Side-chain changes in a minibinder against MhqR

The target was the bacterial HTH-type transcriptional regulator MhqR.

Target sequence: MGTHFKGLKKEICALNSFIKLMRAADSLNSKVNNELAKVGLSESQFNVLDALYHLGPLTQKDLGKKLLRSGGNITMVIDNLEKRRYVKRKRWKDDRRFYIVHITEKGEEKIKNVLPGQVKLITEQMNGLNKNEQLELQKLCKKVGLKD

Starting minibinder sequence: MSVYQYLAFFSEEIYDLAQGFSPEELAHLERLFEENRPLLEAGVEEFRALRGTLGAREARRQPAFRRARGFVEREVLAEAERRARR

A model of the two together, with the target as the first chain:
């Protein structure tokens, strides 16, 4: 469904492009989050585990920056993961604002078990586009996302 | 990566040891780490490339990671030894 706005063709085209992009993203995110819920993870929790798994230990600040898209309170997300023993955090000296977050062995097992299903789901959802269309989508999204 | 992130990345025990260092001792380590950034980054990049295939434990046993960890451990222990002589 497109825009209801009456205006210049340029404006209508821009609004329709924005609406369709947001609708597609919301649909994909809903499917991904529904599958994550089956394994007891929120989107933010998965993204933290995924980042730590692939990148190694990261500061809480870096994790917050990497996870802006998913929203929420990064401190609360890390607190919940720590309570579940998926991560641990260590302060540097007495600076309460400076934490390095480590994934635990339990967290590694969790993300290792979850990742293949998430990859399969996303691959299946993108199958409506051929390879060239997926590459073009990547280019167009980058162009839109990097505009100042 | 900061000196703190390198310490945590390569050895939790050495990270803990360095908590007792003065600002001057940490600045010395920071200069050493900057001078040896290619060595440290090679270890980081190897781990990140291999941890998914090999798992974290085996990825830490690979050559570039081991060389970077050895450098980090050696330099922190040397700094701790200088502190003890004071």
């Amino acid at each position: 469904m497109g825009t209801h706005f009456k205006g210049l063709k340029k404006e209508i085209c821009a609004l329709n492009s924005f609406i369709k992009l947001m609708r597609a993203a919301d649909s994909l995110n809903s499917k991904v989050n529904n599958e994550l819920a089956k394994v007891g993870l929120s989107e933010s929790q998965f993204n933290v585990l995924d980042a730590l798994y692939h990148l190694g230990p990261l500061t809480q600040k870096d994790l917050g920056k990497k996870l802006l898209r998913s929203g929420g309170n990064i401190t609360m997300v890390i607190d919940n993961l720590e309570k579940r023993r998926y991560v641990k955090r260590k302060r540097w000296k007495d600076d309460r604002r400076f934490y390095i977050v480590h994934i635990t062995e339990k967290g590694e097992e969790k993300i290792k078990n979850v990742l293949p299903g998430q990859v399969k789901l996303i691959t299946e959802q993108m199958n409506g586009l051929n390879k060239n269309e997926q590459l073009e989508l990547q280019k167009l999204c980058k162009k839109v996302g990097l505009k100042d | 990566m900061s000196v703190y992130q390198y310490l945590a990345f390569f050895s939790e025990e050495i990270y803990d040891l360095a908590q007792g260092f003065s600002p001057e001792e940490l600045a010395h380590l920071e200069r050493l780490f900057e001078e040896n950034r290619p060595l440290l980054e090679a270890g980081v990049e190897e781990f990140r490339a291999l941890r998914g295939t090999l798992g974290a434990r085996e990825a830490r046993r690979q050559p570039a990671f081991r060389r970077a960890r050895g450098f980090v451990e050696r330099e922190v222990l040397a700094e701790a030894e200088r502190r003890a002589r004071r």

All structures and outcomes described here were computed, and none was measured in an experiment.

After E12L + Y15R + Q19H + R48E, the predicted affinity for the target was far lower than that of the starting design, the initial baseline. In that design, E12 formed a salt bridge with target K88. Binder Y15 and Q19 lay against target W92 and hydrogen-bonded to the neighboring backbone, while binder R48 engaged target L55. The variant could not be placed reliably on the target, and with so many interactions altered together, no single mutation could be blamed.

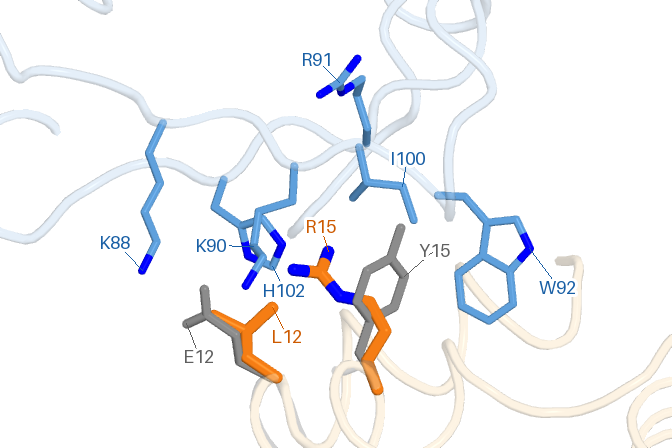
Y15R and E12L, overlaid on the baseline pose near target K88, K90, W92 and I100, with old side chains in gray, new ones in orange and target residues in blue. These views use one predicted model apiece and draw its polar contacts as dashes; the description keeps to bonds found in a majority of the models.

R48I on its own pushed predicted binding downward. In the baseline, this arginine in the binder's third helix rested against target L55 and hydrogen-bonded to its backbone. The variant had no dependable binding mode. Isoleucine is hydrophobic, but its short, branched side chain cannot donate a hydrogen bond, which suggested that the site needed arginine's reach and polar tip.

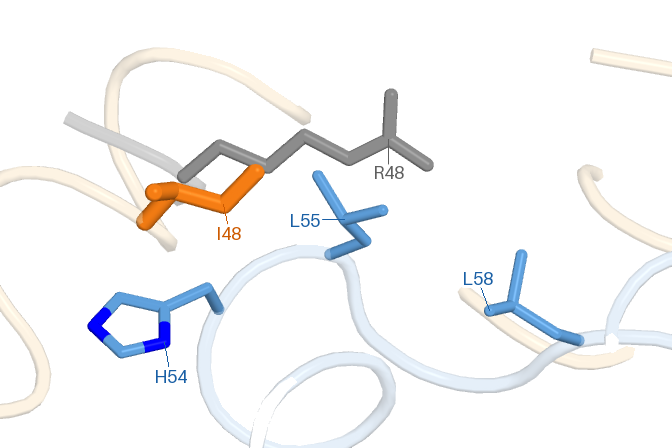
R48I beside target H54, L55 and L58.

Q19E + R51Y rendered the binder far less potent at binding the target in the prediction. Binder Q19 had hydrogen-bonded to the backbone of target R91 and K93, and binder R51 had contacted target Y53 and formed a salt bridge with target E108. No reliable complex emerged. Glutamate lacks the amide's hydrogen-bond donor and tyrosine lacks arginine's charge, so either mutation could have been responsible. The baseline was kept.

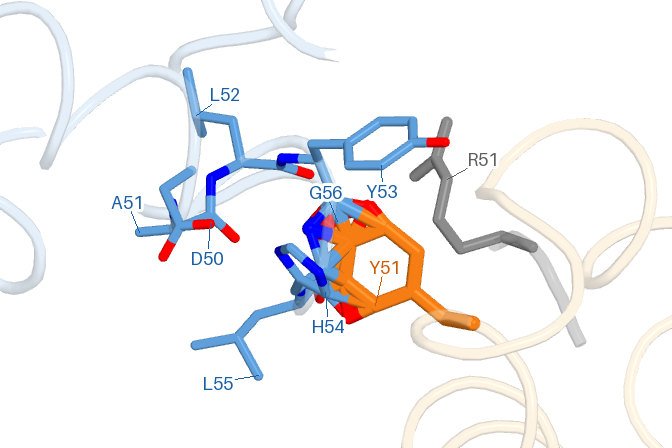
R51Y and the target segment from D50 to G56, including Y53.

Bearing the R48P substitution, the binder was predicted to bind the target much less strongly, and its position on the target became uncertain. Like isoleucine, proline could not supply the side-chain hydrogen bond to target L55. It also tends to disrupt helices, which may explain why the loss was larger. Arginine stayed at this position.

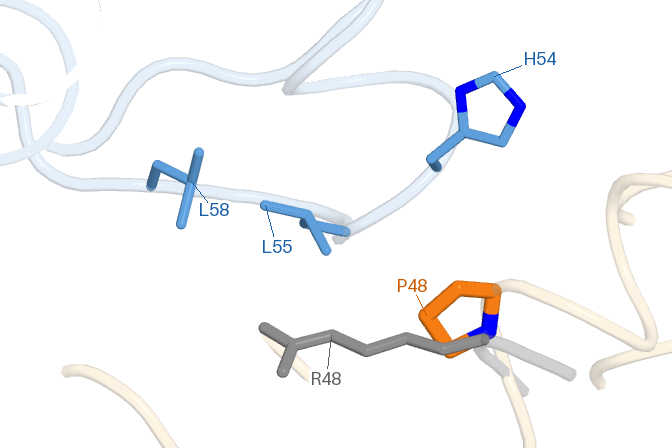
R48P, overlaid on the baseline pose near target H54, L55 and L58.

After Y4F + A18R, the computed affinity was far lower. Y4, in the binder's first helix, had leaned against target W92 and F98, while A18, in the second helix, only grazed target W92. The variant gave no trustworthy pose to inspect. Phenylalanine preserves the aromatic ring, so crowding by the much larger arginine was a plausible cause, but neither mutation was tested alone.

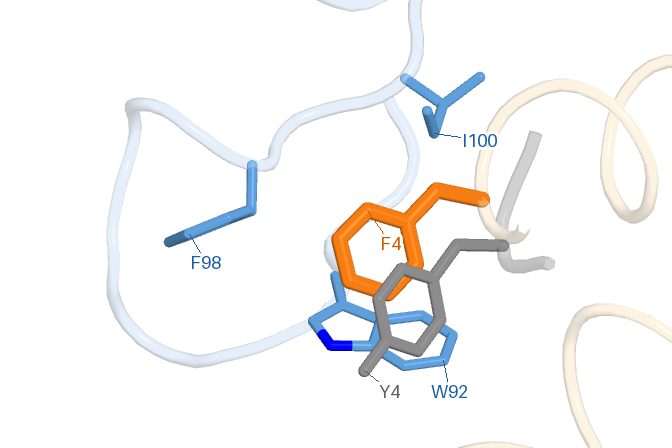
Y4F beside target W92, F98 and I100.

Y15F pushed predicted binding upward. The tyrosine, in the binder's second helix, had hydrogen-bonded to the backbone of target R91 and lain against target W92 and I100. Phenylalanine gave up the hydrogen bond, kept the nonpolar contacts and added one with target K90. The hydroxyl was apparently dispensable, and a plain ring may have settled better among these side chains, since lysine also has a long hydrocarbon stem. This variant became the baseline.

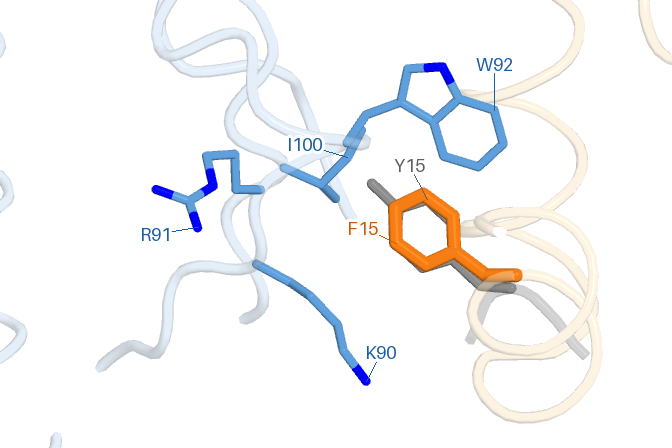
Y15F among target K90, R91, W92 and I100.

Q19N rendered the binder neither more nor less potent in the prediction. Although shorter by a methylene group, asparagine still hydrogen-bonded to the backbone of target R91 and K93 and still touched target W92. A bond from the binder's own backbone to target K93 disappeared without evident cost. An amide of either length seemed to serve, and the baseline retained glutamine.

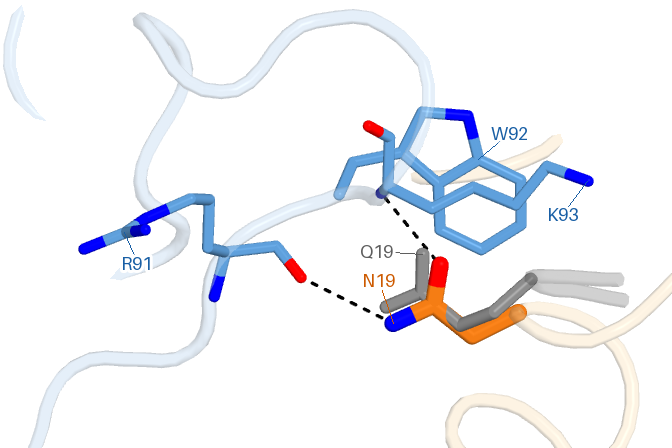
Q19N beside target R91, W92 and K93.

Bearing Y4L + E12Q + F15W + D16N, the binder was predicted to bind with about the same strength. Binder L4 kept contact with target W92 and F98 but not I100, and binder W15 met the same partners as the phenylalanine had. Neutralizing the binder's two acids removed their salt bridges to target K88 and K90, although Q12 now hydrogen-bonded to that K90 and rested against it. Elsewhere, binder L7 lost contact with target W92, and binder R51 with target H54. The salt bridges thus appeared dispensable in this combination, though gains and losses may have cancelled. The variant was not adopted.

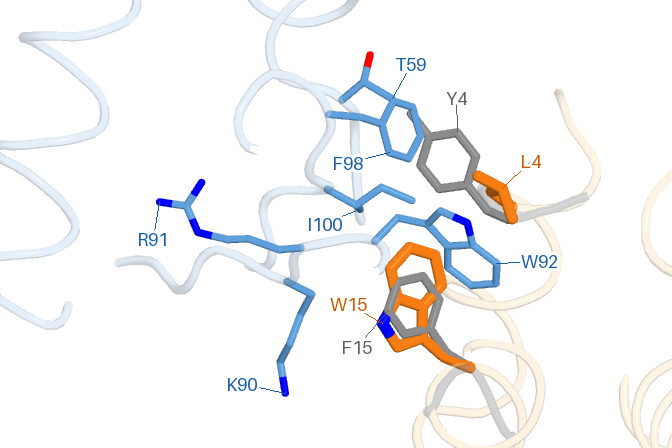
F15W and Y4L near target K90, W92, F98 and I100.

After Y4R + Q5E, the predicted affinity was higher. Binder R4 lost the tyrosine's contact with target I100, but stayed against target W92 and F98 and formed a salt bridge with D95 in a target loop. Binder E5 kept its contact with target T59 and added one with F98, although the glutamine's hydrogen bond to target D62 gave way to a close approach of like charges. Binder F15 also reached target F98, while the backbone of binder Q19 lost its bond to target K93. The new salt bridge and added packing may have outweighed the losses, but neither mutation could be credited separately. Both entered the baseline.

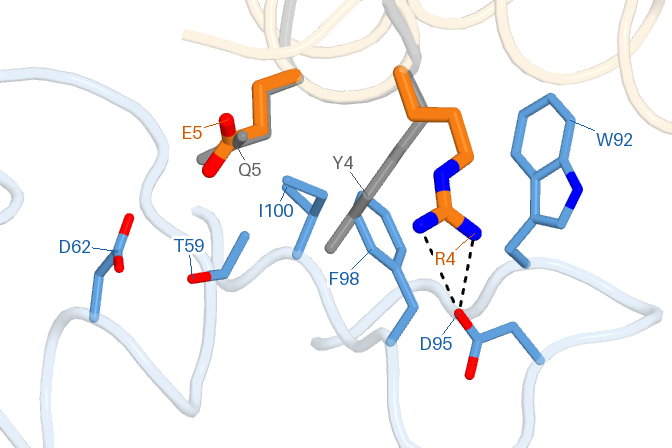
Y4R and Q5E with target T59, D62, W92, D95 and F98.

S22G pushed predicted binding essentially nowhere. The position lay in a binder loop, and neither serine nor glycine made lasting contact with the target. Any added flexibility seemed to matter little, and the baseline kept serine.

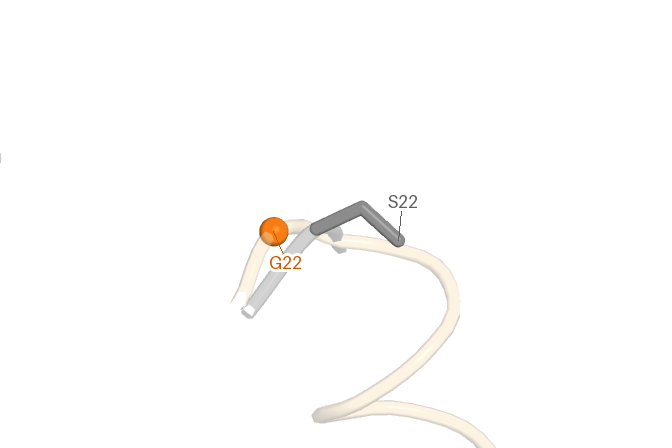
S22G, with no target residue close enough to be drawn.

S2D + Q19N + R57A + A59I rendered the binder more potent at binding the target in the prediction. Binder D2, like the serine before it, only brushed target F98. Binder N19 preserved the glutamine's hydrogen bonds to target R91 and K93 and its contact with W92. Positions 57 and 59, in the binder's fourth helix, had no persistent target contact before or after. The contacts therefore did not explain the gain, and Q19N alone had been neutral in an earlier baseline. All four mutations were carried forward together.

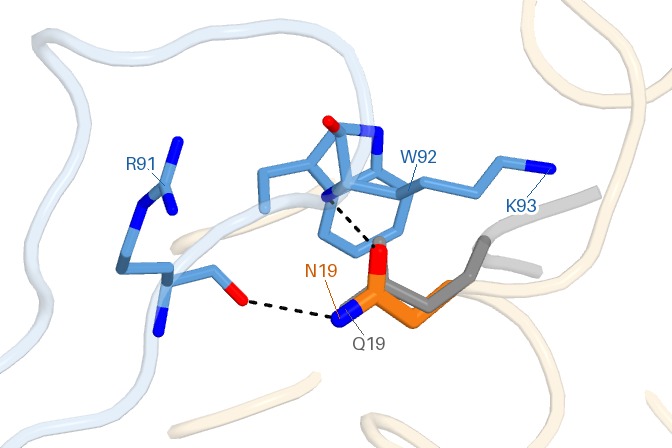
Q19N with target R91, W92 and K93.

Bearing G20P + L77R, the binder was predicted to bind much less strongly and could not be positioned with confidence. G20, in the binder's second helix, had made only glancing contact with target K93, and L77, in the fifth helix, had no regular target partner. Proline could have distorted the backbone, or arginine could have disturbed the binder's own packing. This variant could not distinguish the two.

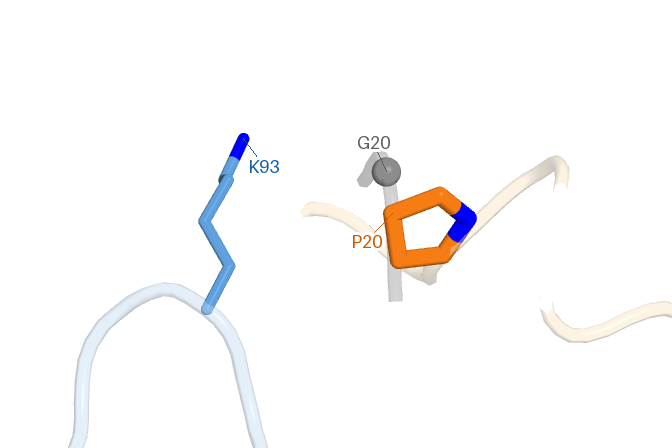
G20P, overlaid on the baseline pose near target K93.

After E45A + R61Q, the computed affinity was about the same. These positions, in the binder's third and fourth helices, did not engage the target consistently with either the old or the new side chains. Removing the two charges together appeared to matter little, and the baseline was unchanged.

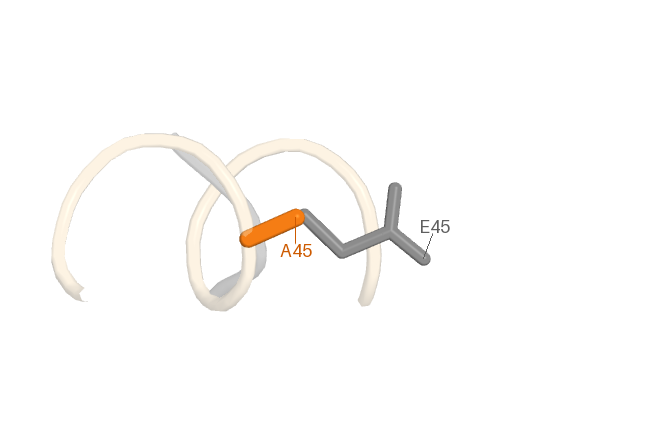
E45A, with no target residue near enough to be shown.

I14M + G20P pushed predicted binding sharply downward, leaving no well-defined complex. Binder I14 had made no sustained target contact, and methionine is a fairly conservative replacement for it. Suspicion fell on the proline, which this variant shared with G20P + L77R, although a contribution from methionine could not be excluded.

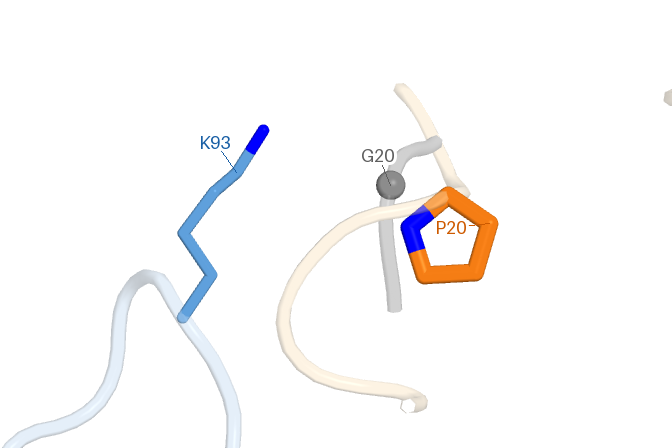
G20P superimposed on the baseline pose, with target K93.

G20P + R61Q rendered the binder far less potent in the prediction, again without a reliable placement. Binder R61 had no stable target contact, and R61Q had been tolerated alongside E45A. That comparison pointed to the proline as the likely cause.

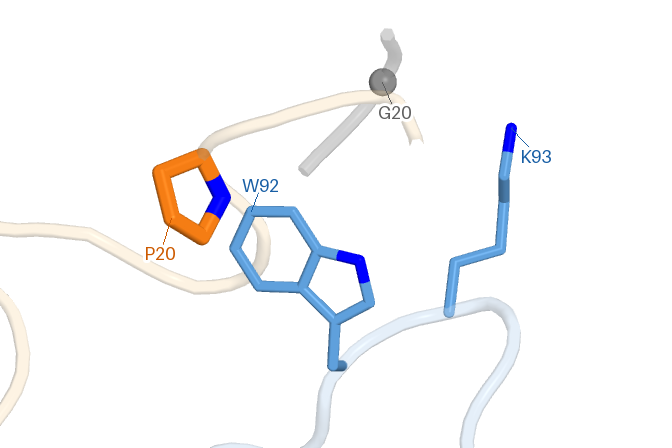
G20P, overlaid on the baseline pose near target W92 and K93.

Bearing only the G20P substitution, the binder was predicted to bind much less strongly, and its pose was again unresolved. Proline alone was thus enough to cause a large loss. Since the glycine scarcely met target K93, the cause probably lay in the binder's backbone. Glycine can adopt angles closed to proline, and this one sat at the end of a helix, directly after N19 and its hydrogen bonds to the target. The baseline kept glycine.

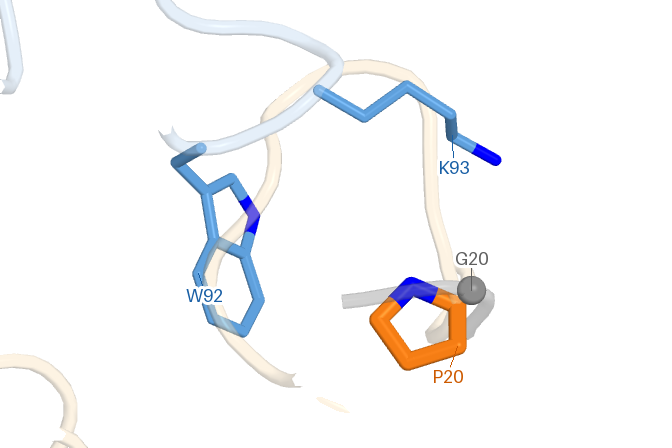
G20P superimposed on the baseline pose, with target W92 and K93.

The best design overall carried S2D + Y4R + Q5E + Y15F + Q19N + R57A + A59I. Its interface was modelled with confidence, and it was predicted to bind far more strongly than the starting design.

Final sequence: MDVREYLAFFSEEIFDLANGFSPEELAHLERLFEENRPLLEAGVEEFRALRGTLGAAEIRRQPAFRRARGFVEREVLAEAERRARR

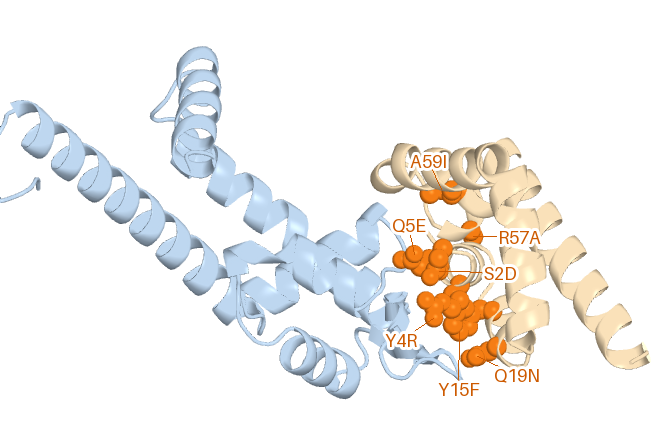
The whole final complex, with the target in pale blue, the binder in pale orange and side chains that differ from the start as orange spheres.

The predictions favored a binder that covered target W92, F98 and I100 with nonpolar surface. Phenylalanine at binder position 15 gave the only gain traced to a single mutation, and tryptophan was tolerated there in combination. Binder L7, A8 and L26 also lined this patch, with F9 against target P57, though none of these was varied. At its edge, the favored design placed arginine at position 4 to reach target D95, together with glutamate at position 5, and an amide at position 19 to bond with the target backbone. Binder E12 and D16 paired with target K88 and K90, but their charges appeared less essential.

At the neighboring patch, the predictions favored arginine at binder position 48 against target L55. Arginine at position 51 was also worth keeping for target Y53, H54 and E108, although its replacement was never tested alone. The clearest changes to avoid were isoleucine or proline at position 48 and proline at position 20, where a residue that hardly touched the target still appeared to shape the interface.